User: The target is phosphomevalonate dehydratase from Archaea, possibly just one domain of it.

Target sequence: MKAYRIYKAKTLSFIKGVITGSLMVSNEPISFYGDIDVNSGVVVNKRHDLYGRSLKDKVLLIPHSRGSTVGPYILYSLSKRGLAPKAILSCETDTLLAVGCIISDIWYVHDVPRDLLNKRYDGITVKLTADNGTVILEVHNLKGDIF

The starting binder is an antibody Fv: VH: EVQLVQSGAEVKKPGASVKVSCKASGYTFTDYFIYWVRQAPGQGLEWIGEIYPDNDLTNFNEKFKSRATLTVDTSTSTAYLELSSLRSEDTAVYYCAREDVTTYWGQGTLVTVSS VL: DIQMTQSPSSLSASVGDRVTITCKASQNVDLLLAWFQQKPGKAPKGLIRSGFSLESGVPSRFSGSGSGTDFTLTISSLQPEDFATYYCQQHYGSSRTFGQGTKVEIK

Predicted starting complex, target first:
Amino acid sequence: MKAYRIYKAKTLSFIKGVITGSLMVSNEPISFYGDIDVNSGVVVNKRHDLYGRSLKDKVLLIPHSRGSTVGPYILYSLSKRGLAPKAILSCETDTLLAVGCIISDIWYVHDVPRDLLNKRYDGITVKLTADNGTVILEVHNLKGDIF
Amino acid sequence: EVQLVQSGAEVKKPGASVKVSCKASGYTFTDYFIYWVRQAPGQGLEWIGEIYPDNDLTNFNEKFKSRATLTVDTSTSTAYLELSSLRSEDTAVYYCAREDVTTYWGQGTLVTVSS
Amino acid sequence: DIQMTQSPSSLSASVGDRVTITCKASQNVDLLLAWFQQKPGKAPKGLIRSGFSLESGVPSRFSGSGSGTDFTLTISSLQPEDFATYYCQQHYGSSRTFGQGTKVEIK
């Protein structure tokens, strides 16, 4: 599969490797405590643009998280149930989200370019390569694609 | 800047109810939980419960679950705590707070319950 | 229900002293513990989130350590404005629990 577009973002210096997954895009911030059912991994807030969708194994892209100090616990619980996303990509840096990702073995990626925060990328295959605090995001949609 | 401004002090008789308001400004009200804490005179902090304004999700300390009601009005960015069947031991300062990386607190509301 | 026990309940100290306050959770809370400062007649003020940074405007003499069940707040050199009551709070589960508080008084 050939990369369509390349984006750069940041991560924690100790994150290294490659993951591939389906991009799940939300234009709205997410509260892992308020919006997610921990037993199913599904967005249960009817007012959220991801309502009814599962976070399991997705590469989740959000503008930022909605605040709650319980959020890290929910991410940890999702991970233990096998319902967590592979990575959480945020346009902004968020300390509580970072803690939640670290304790949950989820890749935390921040400073993601807002150009990628667009519903037309929803469901597109992405490849994330992390090394030395940098993430290269390769968007894989080869033809008939995004203008 | 984030601000939480609470309603004024109240004096109540045992068996009555009280409703304390908490008006938020300086941020997107529906993005963050509001939680409520009380402090009886000379005592420590006691968590009452919380509400998520975007969908009214609530969670309570079991001690208060049967007597406390949390609501929000998103059109005025205001959260409310109602505590029913008041007793003298409910005399306390009641605080609202916005839960985030940095916690912002209201100024407190003294509720006095006396016969 | 996760219970939080602080030690000591109170202490007397002088300006310049190193002060250590402990907080013990009844079960594992990972890094999910916060510390608050409260002065008489004032709302609490957040100091520390577990495993990360001081809240904005909090002096570097405050530090937090620990994980799991045992946590410590340290004030490396006590200042006059640090005489207050300190509370830990767990935010691991869907309920929140404060410790009973530690009053730091001037000797």
């Amino acid at each position: 599969m050939k990369a369509y577009r390349i984006y750069k973002a940041k991560t924690l210096s100790f994150i290294k490797g490659v993951i591939t997954g389906s991009l799940m895009v939300s234009n709205e911030p997410i509260s892992f405590y308020g919006d997610i059912d921990v037993n199913s991994g599904v967005v249960v807030n009817k007012r959220h643009d991801l309502y009814g969708r599962s976070l399991k194994d997705k590469v989740l892209l959000i503008p930022h998280s909605r605040g709650s100090t319980v959020g890290p616990y929910i991410l940890y619980s999702l991970s233990k149930r096998g319902l967590a996303p592979k990575a959480i990509l945020s346009c902004e840096t968020d300390t509580l989200l970072a803690v939640g990702c670290i304790i949950s073995d989820i890749w935390y990626v921040h400073d993601v370019p807002r150009d990628l925060l667009n519903k037309r990328y929803d469901g597109i295959t992405v490849k994330l390569t992390a090394d030395n605090g940098t993430v290269i995001l390769e968007v894989h949609n080869l033809k008939g694609d995004i203008f | 800047e984030v601000q939480l401004v609470q309603s004024g002090a109240e004096v109540k008789k045992p068996g009555a109810s009280v409703k304390v308001s908490c008006k938020a400004s300086g941020y997107t009200f529906t993005d963050y939980f509001i939680y409520w804490v009380r402090q009886a005179p000379g005592q420590g902090l006691e968590w009452i419960g919380e509400i998520y304004p975007d969908n009214d999700l609530t969670n309570f300390n079991e001690k208060f679950k049967s007597r406390a009601t949390l609501t929000v009005d998103t059109s005025t960015s205001t959260a409310y705590l109602e505590l029913s069947s008041l007793r003298s031991e409910d005399t306390a300062v009641y605080y609202c707070a916005r839960e985030d990386v940095t916690t912002y607190w209201g100024q407190g509301t003294l509720v006095t319950v006396s016969s | 229900d996760i219970q939080m026990t602080q030690s000591p309940s109170s202490l007397s100290a002088s300006v310049g002293d190193r002060v250590t306050i402990t907080c013990k959770a009844s079960q594992n809370v990972d890094l999910l513990l916060a510390w608050f400062q409260q002065k008489p007649g004032k709302a609490p003020k957040g100091l520390i989130r577990s495993g990360f940074s001081l809240e904005s405007g909090v002096p570097s003499r405050f530090s937090g350590s620990g994980s799991g069940t045992d946590f410590t707040l340290t004030i490396s050199s006590l200042q006059p404005e640090d005489f207050a009551t300190y509370y830990c709070q767990q935010h691991y589960g869907s309920s929140r629990t404060f410790g009973q508080g530690t009053k730091v008084e001037i000797k």

What is the site like?

Expert: It combines loops, including target Y33 to D35 and R66 to T69, with helices bearing Y73, Y76, L96, V99 and I103. Numbering runs sequentially along each chain, without an antibody scheme. All structures and binding effects here are computed, and only experiments could confirm them. Each variant is compared with the reference, the best design so far, initially the starting Fv.

User: What does light-chain H91->Q do in CDR-L3?

Expert: It ranks worse. Glutamine replaces a ring with a flexible amide, but neither design docks reliably, so contacts cannot say why.

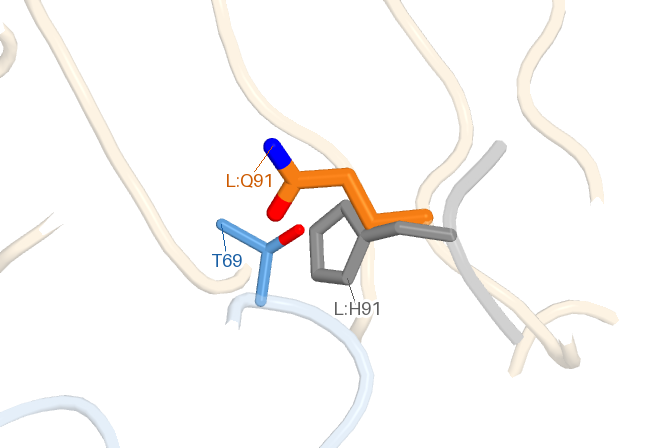
Light-chain H91->Q near target T69, with the old side chain gray, the new one orange and the target blue, as in all close-ups. Each close-up shows one of several predicted models, with close polar atoms joined by dashes; the text counts only contacts that most of the models share.

User: And heavy-chain N59->F in CDR-H2?

Expert: Predicted binding is reduced. Phenylalanine gives up asparagine's hydrogen-bonding groups, though the placement is too uncertain to blame that.

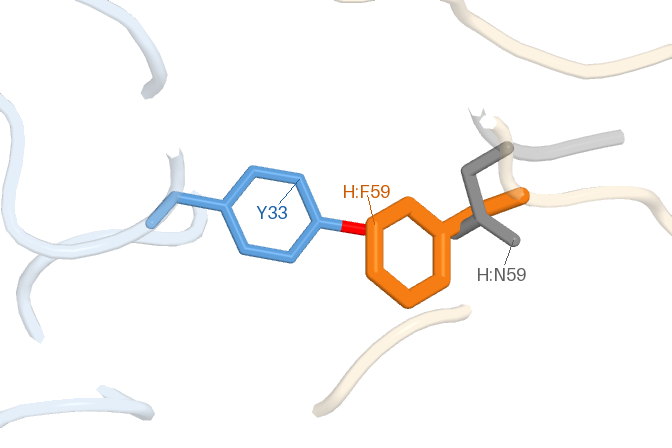
Heavy-chain N59->F near target Y33.

User: What about light-chain R96->M in CDR-L3?

Expert: This is a predicted loss. It removes a positive charge and hydrogen-bond donors, with no dependable model of the complex to show whether they matter.

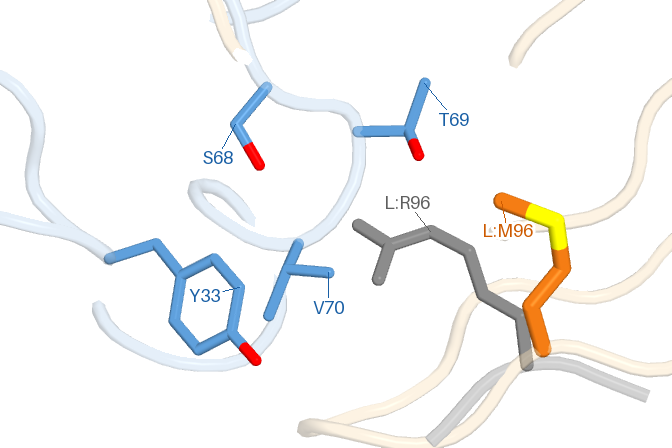
Light-chain R96->M with target Y33, S68, T69 and V70.

User: How does light-chain G93->Y fare in that loop?

Expert: It is expected to be a weaker binder. Tyrosine adds bulk and restricts the backbone, but the binding mode is unresolved and the cause unknown.

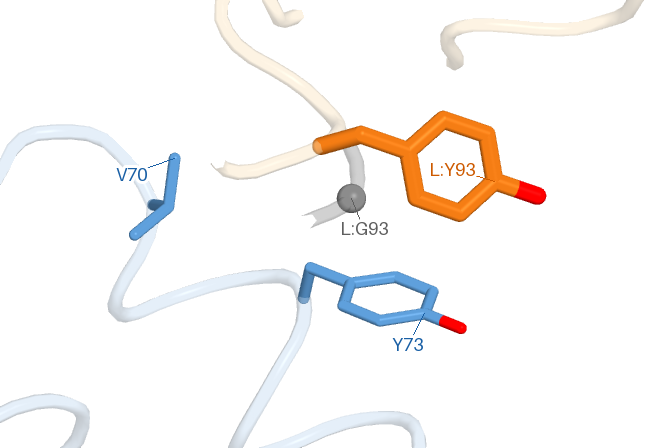
Light-chain G93->Y near target V70 and Y73.

User: And light-chain F52->N in CDR-L2?

Expert: The variant ranks worse. Exchanging an aromatic ring for a small polar group yields no trustworthy contacts to interpret, and the starting Fv remains the reference.

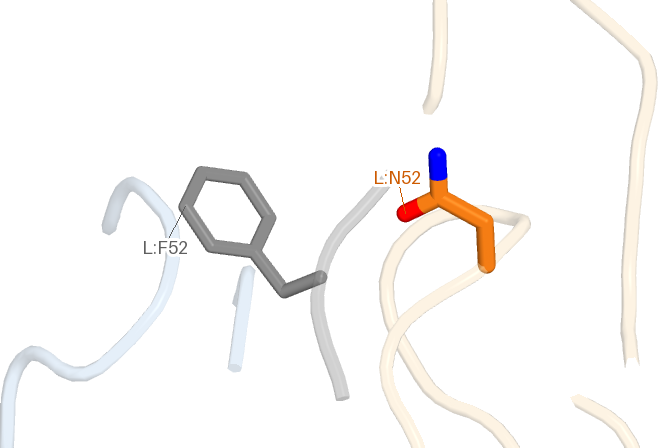
Light-chain F52->N, with the old binder laid onto the new pose and no target residue close enough to draw.

User: What happens with light-chain D30->I in CDR-L1?

Expert: It brings a large predicted gain and becomes the reference. The previously uncertain complex now has a defined arrangement, with the isoleucine against target Y76 and I103. That hydrophobic helical surface probably suits a nonpolar side chain better than aspartate, which is costly to strip of water.

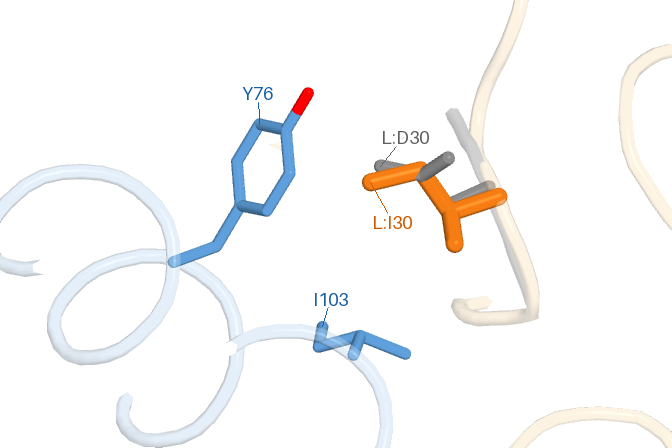
Light-chain D30->I with target Y76 and I103.

User: From there, what about heavy-chain E99->L in CDR-H3?

Expert: It ranks far better and is carried forward. The glutamate touches and hydrogen-bonds to target T69, whereas the leucine makes a backbone-to-backbone hydrogen bond with it. Heavy-chain Y32 and Y52 gain contact with target R66 and D35, respectively. Light-chain R96 switches its hydrogen bond from target T69 to Y33, and light-chain R49 stops resting against T69. Removing the charge plausibly lets the loops seat better, since the new bond at position 99 does not use the side chain.

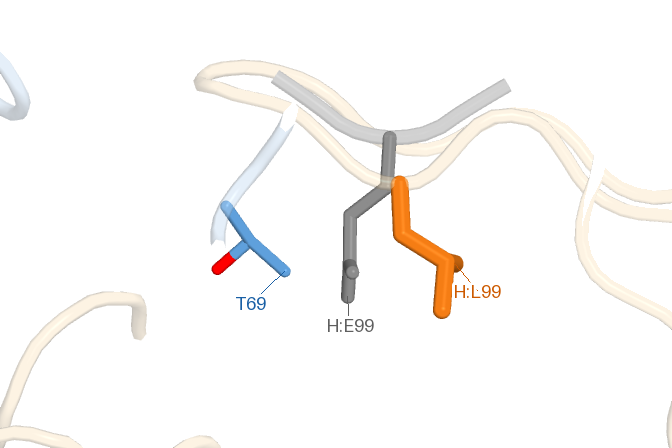
Heavy-chain E99->L beside target T69.

User: How does light-chain L31->M do in CDR-L1?

Expert: Predicted binding is essentially unchanged, so leucine stays. Methionine keeps the contact with target V99 and also reaches I103. Either hydrophobic side chain seems adequate, and the extra reach brings no evident benefit.

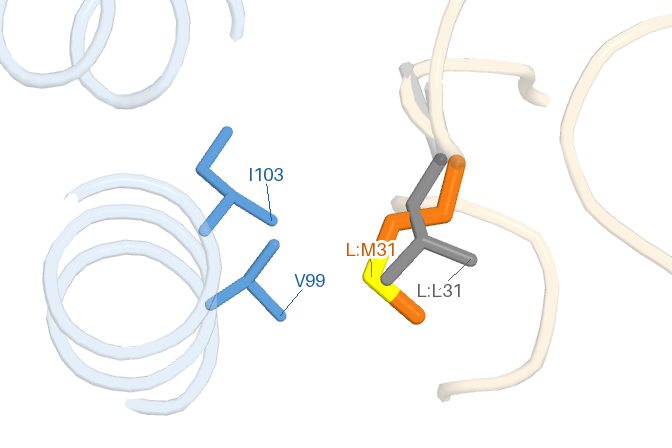
Light-chain L31->M with target V99 and I103.

User: And light-chain S50->A in CDR-L2?

Expert: It ranks about the same, and serine is retained. Both small residues lie against target V99, suggesting that the hydroxyl contributes little.

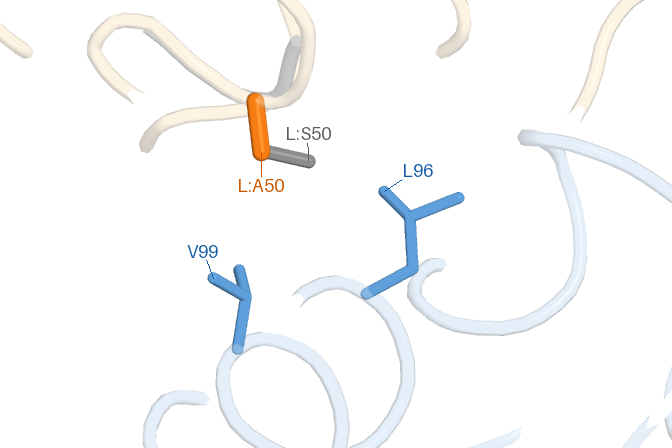
Light-chain S50->A near target L96 and V99.

User: What does light-chain L32->I do in CDR-L1?

Expert: It is expected to be a much weaker binder. Leucine touches target Y73 and I103, while isoleucine touches P72 and Y73, losing I103. Light-chain H91 also loses its hydrogen bond to the target T69 backbone. The isomers are similarly hydrophobic, so shape is the likely issue: isoleucine branches closer to the backbone.

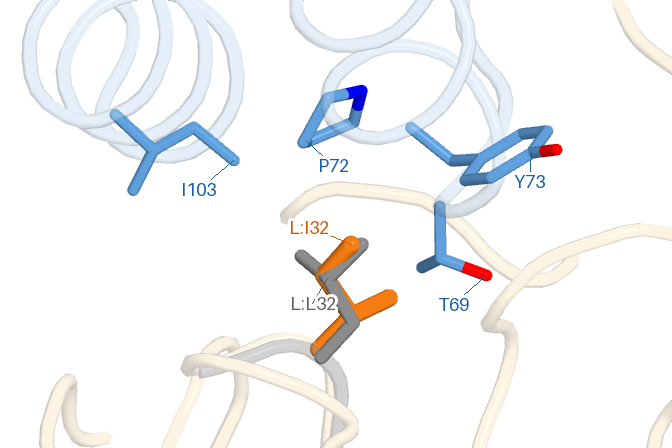
Light-chain L32->I with target T69, P72, Y73 and I103.

User: What about heavy-chain F33->Y in CDR-H1?

Expert: Predicted binding is reduced. The ring still meets target Y33 and G34 and adds S68, but heavy-chain Y52 loses contact with target D35. The added hydroxyl finds no hydrogen-bond partner on the target and may nudge the neighboring loop aside.

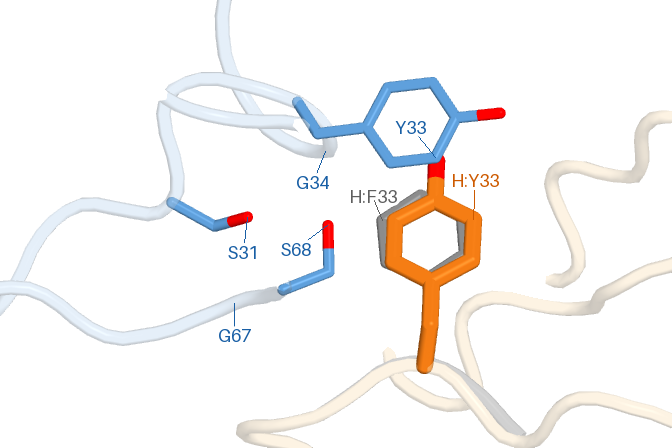
Heavy-chain F33->Y with target S31, Y33, G34, G67 and S68.

User: And light-chain L32->E?

Expert: The predicted loss is large. Glutamate touches only target P72, giving up Y73 and I103, and the backbone hydrogen bond between heavy-chain L99 and target T69 disappears. Charge probably suits this hydrophobic spot poorly. Both replacements here lose I103, which points to leucine's particular fit.

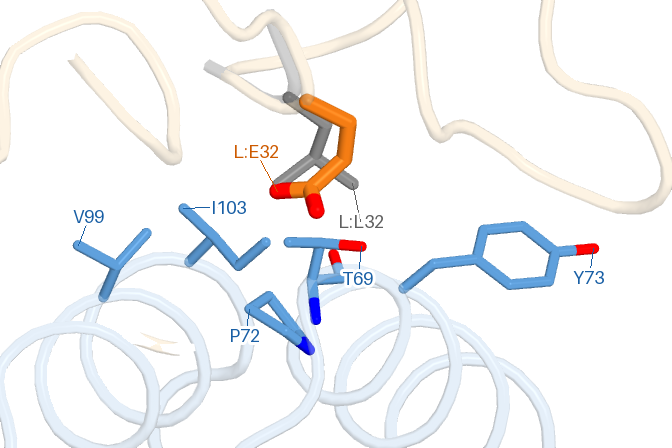
Light-chain L32->E with target T69, P72, Y73, V99 and I103.

User: How about light-chain H91->K?

Expert: It ranks far worse. In the reference, histidine sits against target T69 and hydrogen-bonds to it, including its backbone. With lysine, the complex can no longer be modelled reliably. Since glutamine also ranks worse, in the starting Fv, the compact ring may matter more than polarity alone.

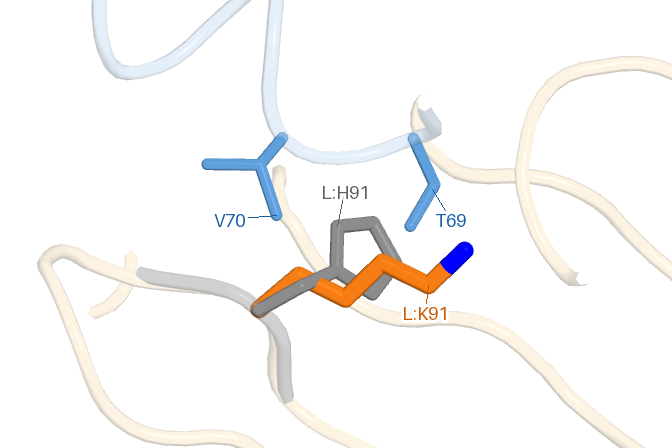
Light-chain H91->K laid onto the reference pose, with target T69 and V70.

User: What does light-chain R49->G do in the framework?

Expert: Predicted binding is improved, making this the new reference. Arginine only grazes target T69 and L96, and glycine makes no lasting contact. Heavy-chain F33 and Y35 gain contact with target G67 and S68, respectively. Light-chain S53 trades its hydrogen bond to target T95 for close packing, and light-chain H91 loses its bond to the target T69 backbone. Removing a bulky, underused charge may let the surfaces settle together, outweighing the lost bonds.

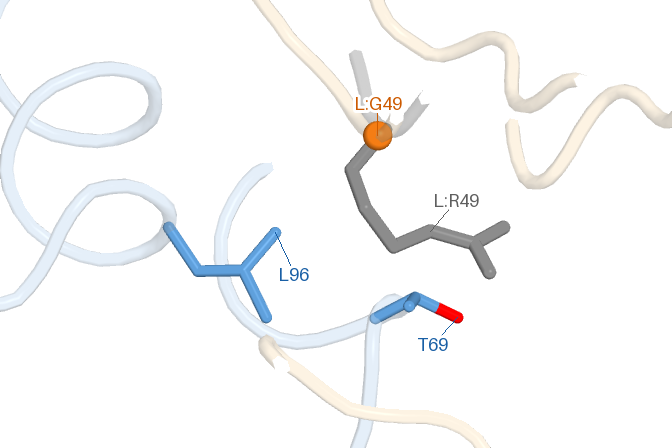
Light-chain R49->G near target T69 and L96.

User: And heavy-chain N55->L in CDR-H2?

Expert: The result is a large predicted loss. Asparagine hydrogen-bonds to the backbone of target G34, which leucine's side chain cannot do, and the variant's docking becomes uncertain. The amide likely helps anchor this loop, though asparagine may also support its shape.

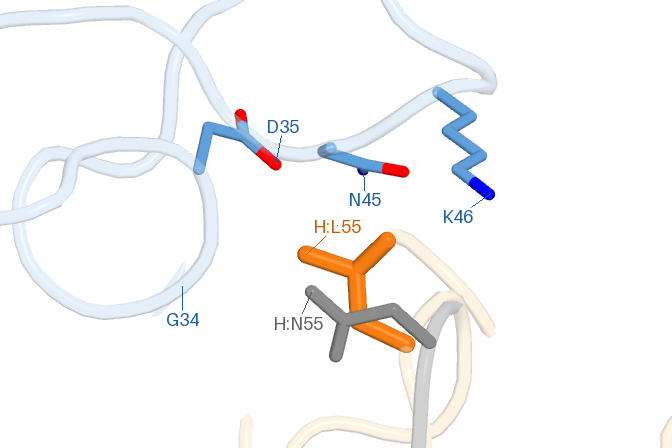
Heavy-chain N55->L laid onto the reference pose, with target G34, D35, N45 and K46.

User: Which design is best overall?

Expert: The one combining light-chain D30->I/R49->G with heavy-chain E99->L. It ranks far better than the start, and its interface is predicted with confidence.

Its sequences are: VH: EVQLVQSGAEVKKPGASVKVSCKASGYTFTDYFIYWVRQAPGQGLEWIGEIYPDNDLTNFNEKFKSRATLTVDTSTSTAYLELSSLRSEDTAVYYCARLDVTTYWGQGTLVTVSS VL: DIQMTQSPSSLSASVGDRVTITCKASQNVILLLAWFQQKPGKAPKGLIGSGFSLESGVPSRFSGSGSGTDFTLTISSLQPEDFATYYCQQHYGSSRTFGQGTKVEIK

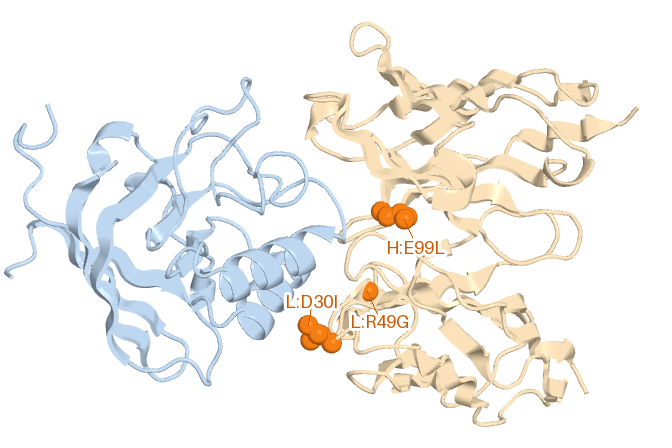
The whole final complex, with the target pale blue, the binder pale orange and side chains that differ from the start as orange spheres.

User: So what does this target want from a binder?

Expert: On the helices, the predictions favor well-fitted hydrophobic side chains: light-chain I30 against target Y76 and I103, and specifically leucine at light-chain 32 against Y73 and I103. Near target V99 there is latitude, with leucine or methionine at light-chain 31 and serine or alanine at 50.

Along the loops, they favor phenylalanine at heavy-chain 33, asparagine at heavy-chain 55 for the target G34 backbone, and histidine at light-chain 91 against target T69. Leucine is preferred over glutamate at heavy-chain 99, and glycine over arginine at light-chain 49.

The final model also has heavy-chain E50 and N59 and light-chain R96 hydrogen-bonding to target Y33, while heavy-chain D31 and D54 form salt bridges with target R66. These look worth preserving, although only N59 and R96 are varied, and only in the uncertain starting complex.

The predictions argue against acidic side chains on the hydrophobic patch, bulky charges crowding target T69, and nonpolar replacements for side chains that hydrogen-bond to the target's Y33 and G34 loop.